# Reading a minibinder's interface with a SurA domain protein

The target is a SurA N-terminal domain-containing protein from unclassified Acidobacteriota.

Target sequence: MCAVAPPAAGAAQIELDRIVSRVGGQIITQSDIRRARTLRLVDDVSSDQAAQRALETRMLILSELGRAAPLPPISDDDLATRRAEWTSAVGGEAKAEALLAQQGMSRTELDAWLQDDLRVQAYLRRQFGMLPEAERGRAISDWLSRLRQRSDLR

Starting binder: MARRRLVVRARVEGDPYEDAELVARKLLKRGVRRFQVHFPNGLIVIFRFTGDDSDLDLELPANASPDERRRFLASARAARRRR

A model of the two together, with the target as the first chain:
């Protein structure tokens, strides 16, 4: 007669999240991806993979920006314009408020995110805006590929 | 809630204590004070907040070789010293 095995189900597990990527000293979780898609915090929200790639790219650019010569401060008018664009993209003020609450993101956190959107845009304009327009897209793409390779990303 | 293990699964290898602390920043906003991070190699990092303190423990993979155990323990000691 075999001894009774200890109850295997005494330590039920609840999966709260997954770490799906590391970018330097930061991580990207599945919750980050879902939040970014739901709140349209990245341009490509077509899939989890696309949003993850966009988040990685954003983090790499912000890291490079942090090592570069300071950009001019983002104006209040530019931030207000970006905020209005974002608000429209998510479906208006009431929807935006509901989505932020659902995702646990404060207005202060959103504004910081949108300010970083503008800083990324300004950085890319400074780095590549002097190129002929026909070459600019490829130059940015090649540069991003190098950043990803240095970070051991695909 | 006290009887359930709250788990974050890592899909990439990482730095055990560094990654657990990064997860903790995200989970504290949700009121989660105890959780585990499960890494692909079988390593489990257990994070607990007790009052104002935090603590990290490791569970080694059951099938880890002696060399792997030695590396995990060395990594854990180094990470705890950074705290």
């Amino acid at each position: 007669m075999c001894a009774v095995a200890p109850p295997a189900a005494g330590a039920a597990q609840i999966e709260l999240d997954r770490i799906v990527s590391r970018v330097g000293g930061q991580i990207i979780t599945q919750s980050d991806i879902r939040r970014a898609r739901t709140l349209r915090l990245v341009d490509d929200v077509s899939s989890d993979q696309a949003a993850q790639r966009a988040l990685e790219t954003r983090m790499l650019i912000l890291s490079e920006l942090g090592r570069a010569a300071p950009l001019p401060p983002i104006s209040d008018d530019d931030l207000a314009t970006r905020r209005a664009e974002w608000t429209s993209a998510v479906g208006g003020e009431a929807k935006a408020e509901a989505l932020l609450a659902q995702q646990g993101m404060s207005r202060t956190e959103l504004d910081a995110w949108l300010q970083d959107d503008l800083r990324v845009q300004a950085y890319l304009r400074r780095q590549f805006g002097m190129l002929p327009e026909a070459e600019r897209g490829r130059a940015i793409s090649d540069w991003l590929s190098r950043l990803r390779q240095r970070s051991d990303l695909r | 809630m006290a009887r359930r293990r709250l788990v974050v699964r890592a899909r990439v290898e990482g730095d055990p204590y560094e990654d657990a602390e990064l997860v903790a920043r995200k989970l504290l906003k949700r009121g989660v004070r105890r959780f585990q991070v499960h890494f692909p190699n079988g390593l489990i990092v257990i994070f607990r907040f007790t009052g104002d303190d935090s603590d990290l423990d490791l569970e080694l993979p059951a099938n880890a070789s002696p060399d792997e155990r030695r590396r995990f323990l060395a990594s854990a000691r180094a990470a705890r010293r950074r705290r």

All structures and binding effects here are computed rather than measured, so they may be mistaken.

## The binder's first strand and helix

In the starting design, our initial reference, the binder's strand residue Leu6 rests against target Ile14 and Leu16. On the binder's helix, Leu22 meets target Gln26 and Ile27, and Lys29 pairs with target Glu109 near Arg35. How do L6K, L22I and K29R together change binding?

Prediction: They erode it severely. No reliable bound arrangement emerges. Putting a charge against two hydrophobic residues is a plausible cause, though the three mutations cannot be separated.

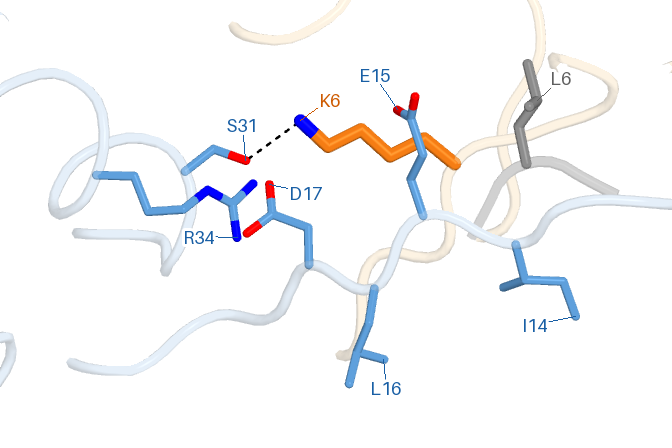
L6K near target Ile14 and Leu16, with the old side chain in gray, the new one in orange and target residues in blue. The close-ups each come from a single predicted structure, whose polar contacts are dashed; the discussion ignores those that don't recur across predictions.

Binder Arg9 hydrogen-bonds to target Gln13 and forms a salt bridge with Glu15. Binder Asp19 pairs with target Arg22, which the binder's loop residue Asp15 only grazes. Is binding better after R9Q, D15A and D19P?

Prediction: No, it is much worse. The variant finds no convincing placement. It gives up charge pairs, and proline may also distort the helix.

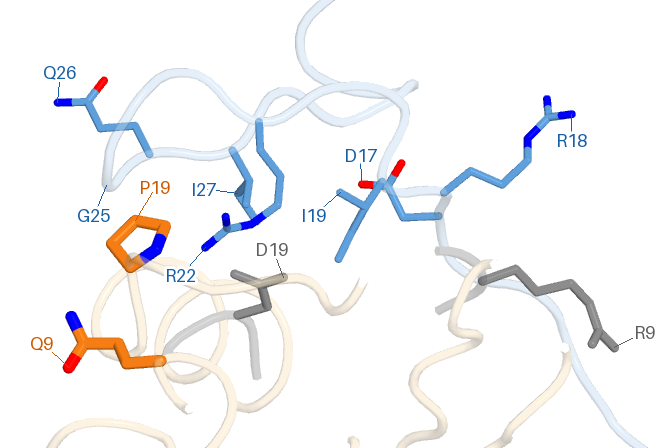
R9Q and D19P laid onto the earlier design's pose, near target Asp17, Arg18 and Arg22.

Beside Leu22, binder Val23 touches target Ile19, while the binder's loop residue Val32 touches target Leu16. Do L22V, V23Q and V32P increase binding, decrease it or leave it unchanged?

Prediction: Decreased, sharply. The complex is too uncertain for its contacts to be read. All three mutations alter hydrophobic contact points, so any could contribute.

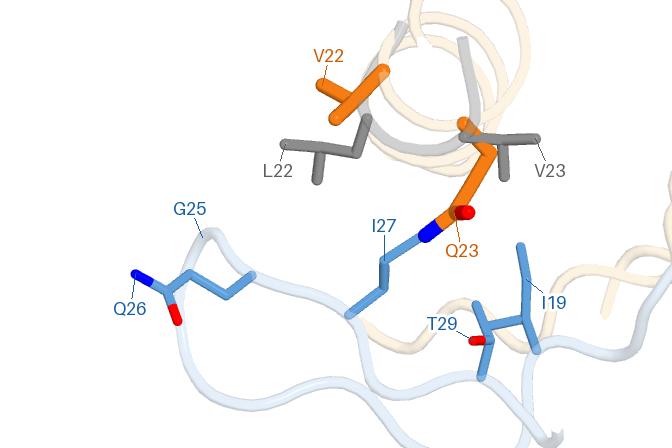
L22V and V23Q laid onto the earlier design's pose, near target Ile19 and Ile27.

What does V23Y alone, replacing the binder's small contact with target Ile19, do to recognition?

Prediction: Recognition suffers badly. Again no dependable pose appears. This time a single mutation is responsible, which suggests that the space beside target Ile19 cannot hold a large aromatic ring.

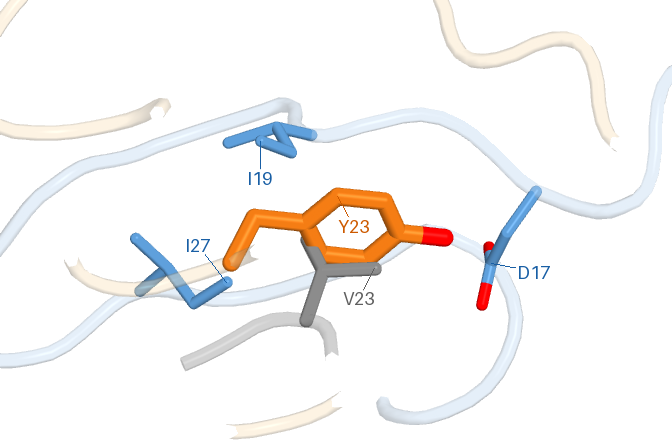
V23Y laid onto the earlier design's pose, near target Asp17, Ile19 and Ile27.

## Around target Ile19 and the paired strands

Binder Val7 touches target Gln13 and makes backbone hydrogen bonds to Ile14 and Leu16. Binder Val12, in the loop after the strand, touches target Ser21, and Asp19 has its salt bridge to target Arg22. How do V7I, V12I and D19L change binding?

Prediction: They boost it, and this variant becomes the reference. Ile7 now also reaches target Glu15, and Ile12 spreads across target Ile19 through Arg22. Leu19 makes only glancing contact, but binder Glu18 settles against target Arg22 and Val23 gains target Ile27. Fuller hydrophobic packing probably outweighs the lost salt bridge, although no single mutation can claim the credit.

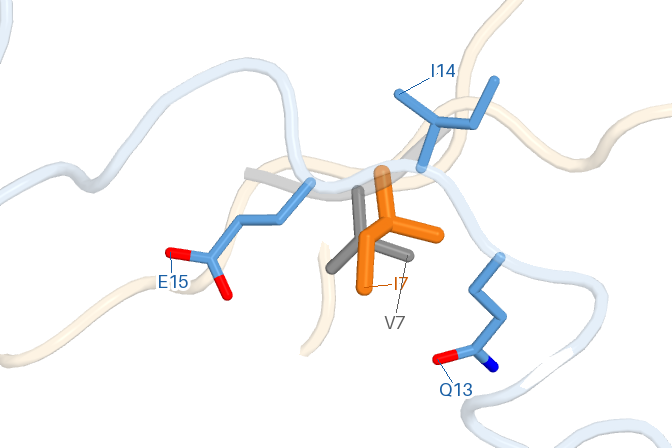
V7I beside target Gln13, Ile14 and Glu15.

The binder's Val8 lies against target Asp17, Arg18 and Ile19, its Ala10 against Ile19, and its Leu22 now against Gly25 and Ile27. Is binding better after V8Q, A10L and L22V?

Prediction: No, it is far worse, with no trustworthy pose. A polar group at position 8, crowding at 10 and shorter reach at 22 are all possible reasons.

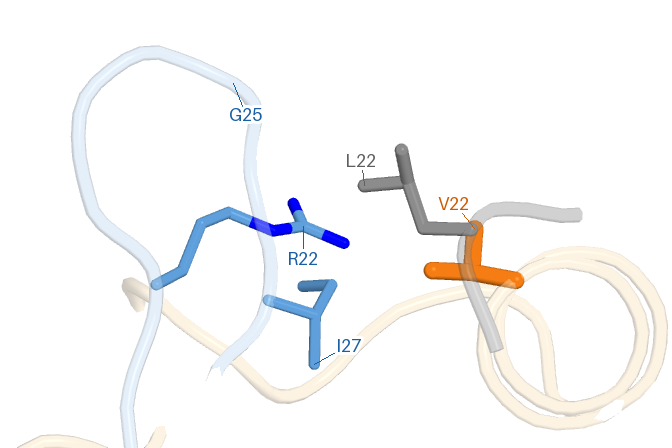
L22V near target Arg22, Gly25 and Ile27.

Binder Ile12, Leu22 and Val23 together cover much of the target surface around Ile19 and Ile27. Do I12D, L22D and V23S raise binding, lower it or leave it alone?

Prediction: Lowered, by a wide margin. Asp12 has no lasting contact, Asp22 still meets target Ile27, and Ser23 only brushes the two isoleucines. Binder Val8 also loses target Arg18, and Ala10 loses target Ile19. Polar side chains seem a poor cover for this hydrophobic patch.

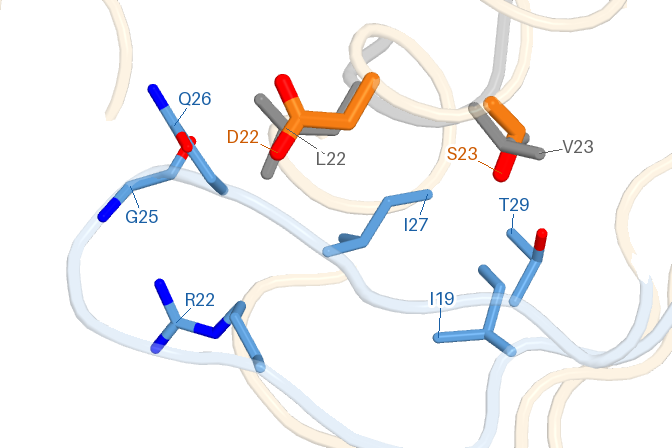
L22D and V23S near target Ile19 and Ile27.

Binder Glu59 sits in a loop with no persistent target contact. How does E59D affect recognition?

Prediction: Recognition looks essentially the same, and the reference stands. Asp59 stays off the interface too, as expected for a conservative swap there.

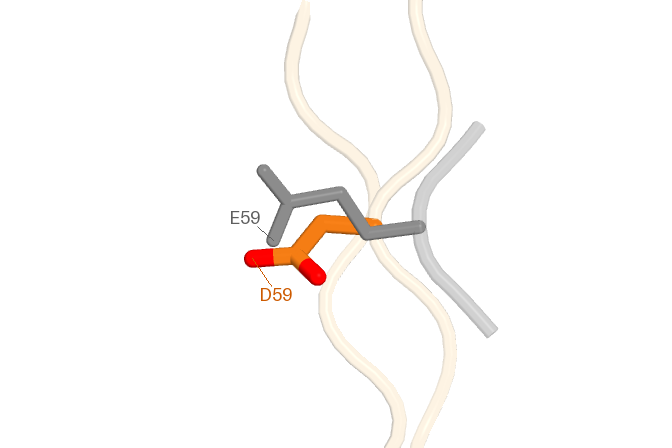
E59D with the old binder laid onto the new pose and no target residue close enough to draw.

Just before the binder's strand, Arg4 leans on target Ile14. What does R4P do to binding?

Prediction: It leaves binding about as is, and Arg4 is kept. Proline touches target Ala12 as well as Ile14, so this contact apparently needs no positive charge.

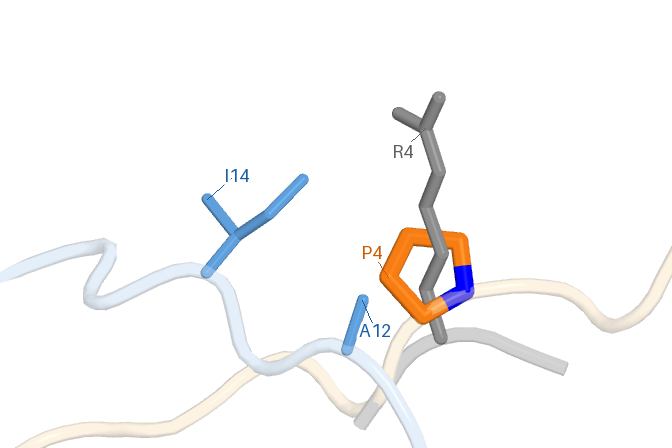
R4P beside target Ala12 and Ile14.

Binder Leu19 only skims target Ile19, Arg22 and Ile27. Is binding better after L19W?

Prediction: No, it is worse. Tryptophan presses against all three, but binder Ile12 loses target Ile19 and Glu18 loses its packing against target Arg22. A regained salt bridge from binder Lys29 to target Glu109 does not make up the difference. The ring may win its contacts by displacing its neighbors.

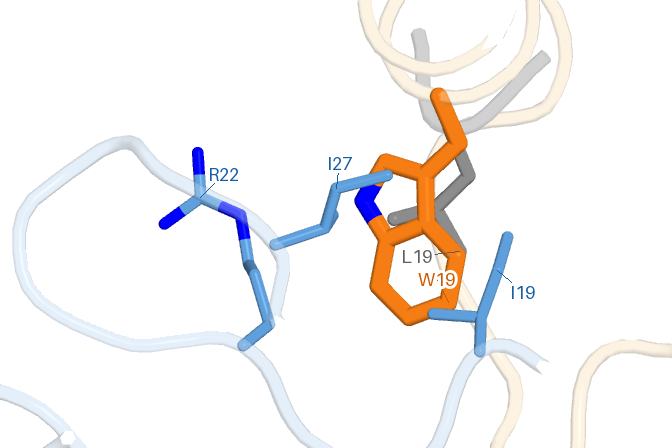
L19W against target Ile19, Arg22 and Ile27.

Binder Arg9 has side-chain bonds to target Gln13 and Glu15, and backbone bonds to Asp17 and Ile19. Is binding increased, decreased or unchanged by R9Y?

Prediction: Roughly unchanged, so Arg9 stays. Tyrosine loses the side-chain bonds but still lies against target Glu15 and keeps the backbone pairing. That pairing may matter more here than the charge.

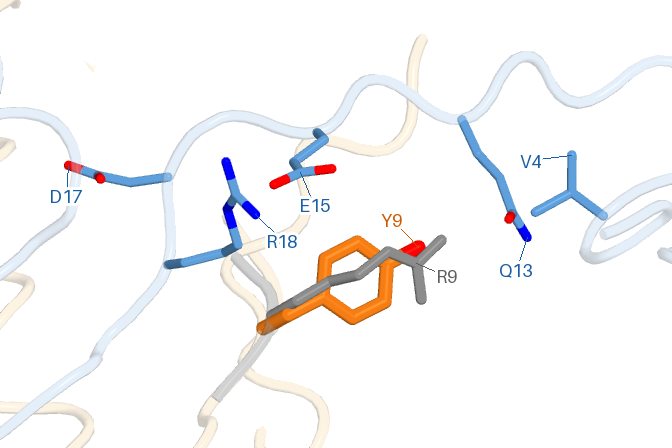
R9Y near target Gln13, Glu15, Asp17 and Arg18.

Next along the binder's strand, Ala10 touches target Ile19. How does A10S affect recognition?

Prediction: Recognition improves, and Ser10 joins the reference. Serine keeps the same partner, while binder Ile12 loses its contact with target Val20. The contacts do not explain the gain.

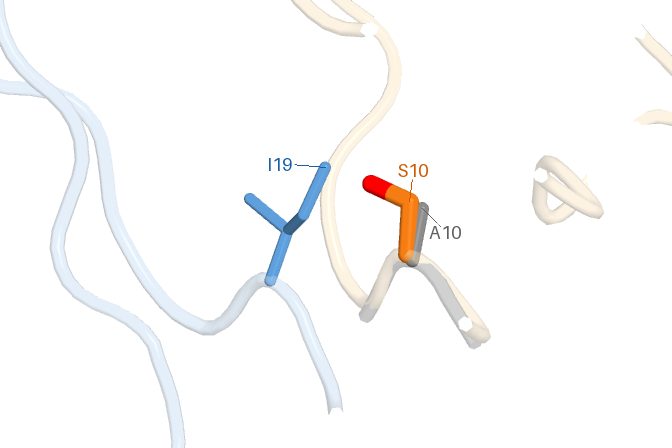
A10S beside target Ile19.

Binder Val8 covers target Asp17 through Ile19. Binder Arg11 touches target Val20 and bonds to the Ile19 backbone, and Leu22 rests on target Ile27. How do V8H, R11M and L22N change binding?

Prediction: They erode it greatly. The binder adopts a different pose, in which His8 and Met11 have no stable partners, though Asn22 still meets target Ile27. Replacing hydrophobic side chains at 8 and 22 may have unseated the strand.

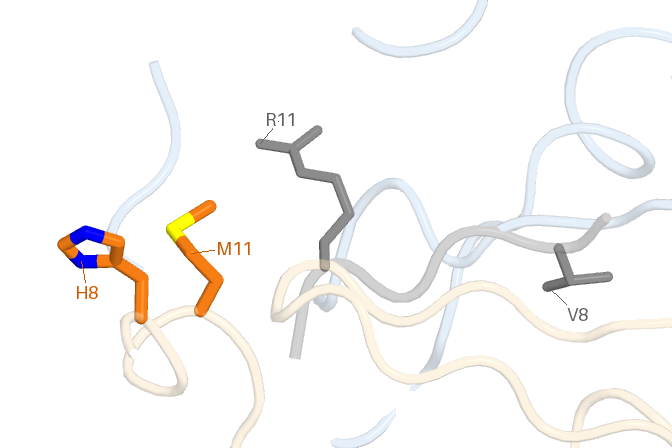
V8H and R11M with the old binder laid onto the new pose and no target residue close enough to draw.

Return to binder Arg4 on target Ile14, Arg11 on target Val20, and the lightly engaged Leu19. Is binding better after R4P, R11E and L19F?

Prediction: No, it is worse. Glu11 gains a salt bridge to target Arg18, and Phe19 contacts target Ile19, Arg22 and Ile27. However, binder Val8 loses target Arg18 and Arg9 loses its bond to target Gln13. The result resembles L19W, hinting that an aromatic ring at 19 is costly.

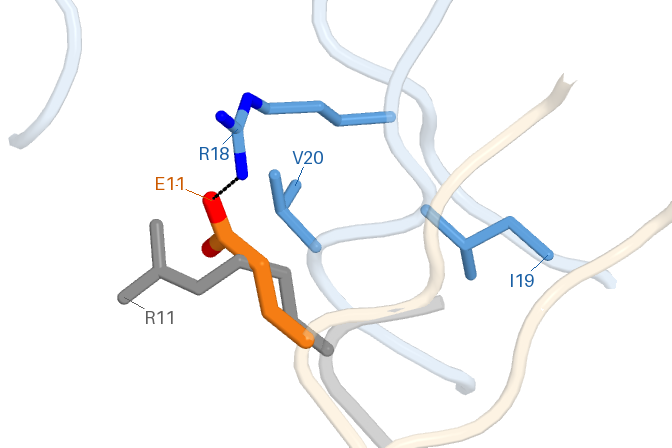
R11E near target Arg18, Ile19 and Val20.

## Along the edges of the interface

Binder Arg4 and Leu6 share target Ile14, and Leu6 also meets target Leu16. Binder Lys26 lies across target Ile27 and Thr29 and pairs with Asp32. Do R4F, L6R and K26S increase binding, decrease it or leave it unchanged?

Prediction: Decreased. Phe4 touches target Ala12 and Ile14, but Arg6 retains only target Leu16 and Ser26 has no lasting contact. The losses at 6 and 26 are the likelier causes.

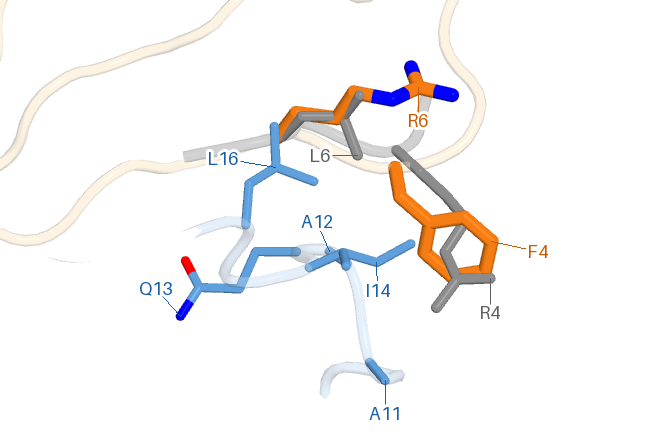
L6R and R4F near target Ala12, Ile14 and Leu16.

What does R11E do to recognition by itself, where binder Arg11 touches target Val20 and bonds to the Ile19 backbone?

Prediction: Recognition looks much the same, and Arg11 remains. Glutamate keeps both contacts and adds a salt bridge to target Arg18, but binder Arg9 now sits near that same positive charge, perhaps offsetting the benefit. With R4P also neutral alone, suspicion in the R4P, R11E and L19F variant falls further on L19F.

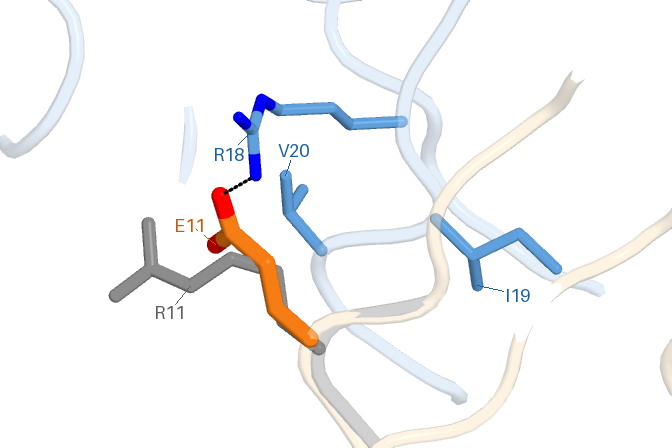
R11E beside target Arg18, Ile19 and Val20.

Binder Arg9 holds target Gln13 and Glu15, Ile12 touches target Ile19, Ser21 and Arg22, and Lys26 pairs with target Asp32. How do R9Q, I12M and K26A change binding?

Prediction: They erode it heavily. Met12 keeps the same partners, but Gln9 turns to target Leu16 and Arg18, and Ala26 retains only target Ile27. The pose shifts, with binder Arg5 trading its backbone bonds to target Ala12 and Ile14 for one to Glu15. Losing both charged side chains together may let the strand pairing slip.

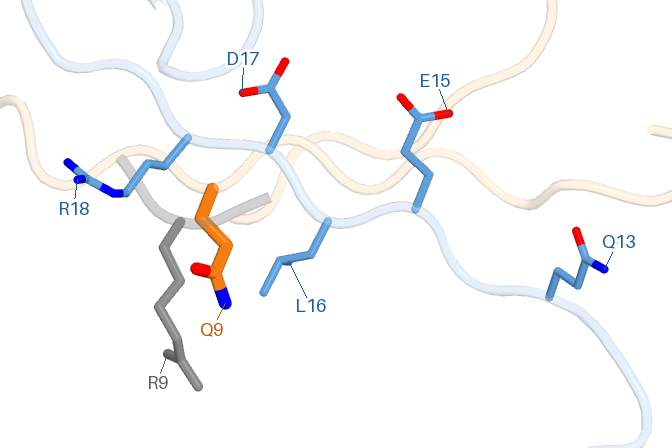
R9Q near target Glu15, Leu16 and Arg18.

In the loop after the binder's helix, Val32 touches target Leu16. Is binding better after V32F?

Prediction: No, it is worse. Phenylalanine still meets target Leu16, and binder Arg30 gains a hydrogen bond to that residue's backbone. The contacts show no clear cause, though the ring may be too bulky.

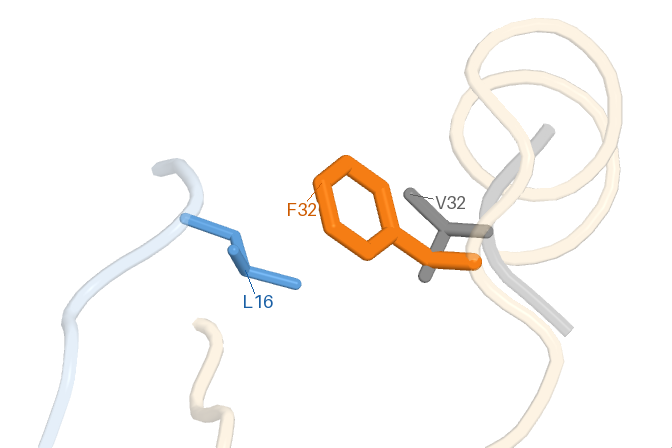
V32F beside target Leu16.

Binder Ile7 lies against target Glu15 while its backbone pairs with Ile14 and Leu16. Is binding increased, decreased or unchanged by I7L?

Prediction: Essentially unchanged, so Ile7 stays. Leucine preserves those contacts and adds target Gln13, which loses its hydrogen bond to binder Arg9. Either aliphatic shape seems to fit.

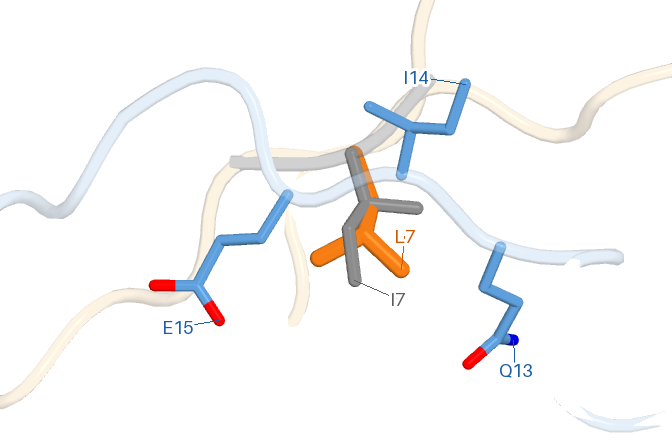
I7L beside target Gln13, Ile14 and Glu15.

## What this target wants

The best design carries V7I, A10S, V12I and D19L. It is predicted to bind far better than the starting design, with a confidently modelled interface.

Final binder: MARRRLIVRSRIEGDPYELAELVARKLLKRGVRRFQVHFPNGLIVIFRFTGDDSDLDLELPANASPDERRRFLASARAARRRR

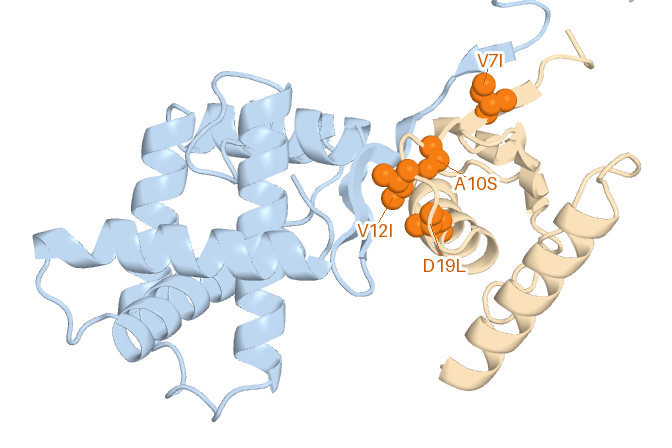
The whole final complex, with the target in pale blue, the binder in pale orange and side chains that differ from the start as orange spheres.

The predictions favor a binder strand paired along target Ala12 through Ile19, through backbone hydrogen bonds from binder positions 5, 7, 9 and 11. Side chains at 7, 9 and 11 have some latitude, as does position 4. At binder position 10, serine is preferred to alanine for reasons the contacts leave open.

Around that strand, the predictions favor moderately sized aliphatic side chains. Binder Leu6 and Val32 cover target Leu16, with Leu6 also on Ile14, while binder Val8, Ile12, Leu22 and Val23 cover the patch around target Ile19 and Ile27. Leucine suits binder position 19 despite its light contact. At the rim, the best model pairs binder Arg9 with target Glu15, Glu18 with Arg22, Lys26 with Asp32, and Arg30 with Asp17.

The predictions argue against large aromatic rings at binder positions 19, 23 and 32. They also disfavor polar or charged replacements at 6, 8, 12, 22 and 23, and shortening Lys26, although that evidence comes from combined mutations. An extra contact or salt bridge is no guarantee of better predicted binding, particularly when its neighbors lose theirs.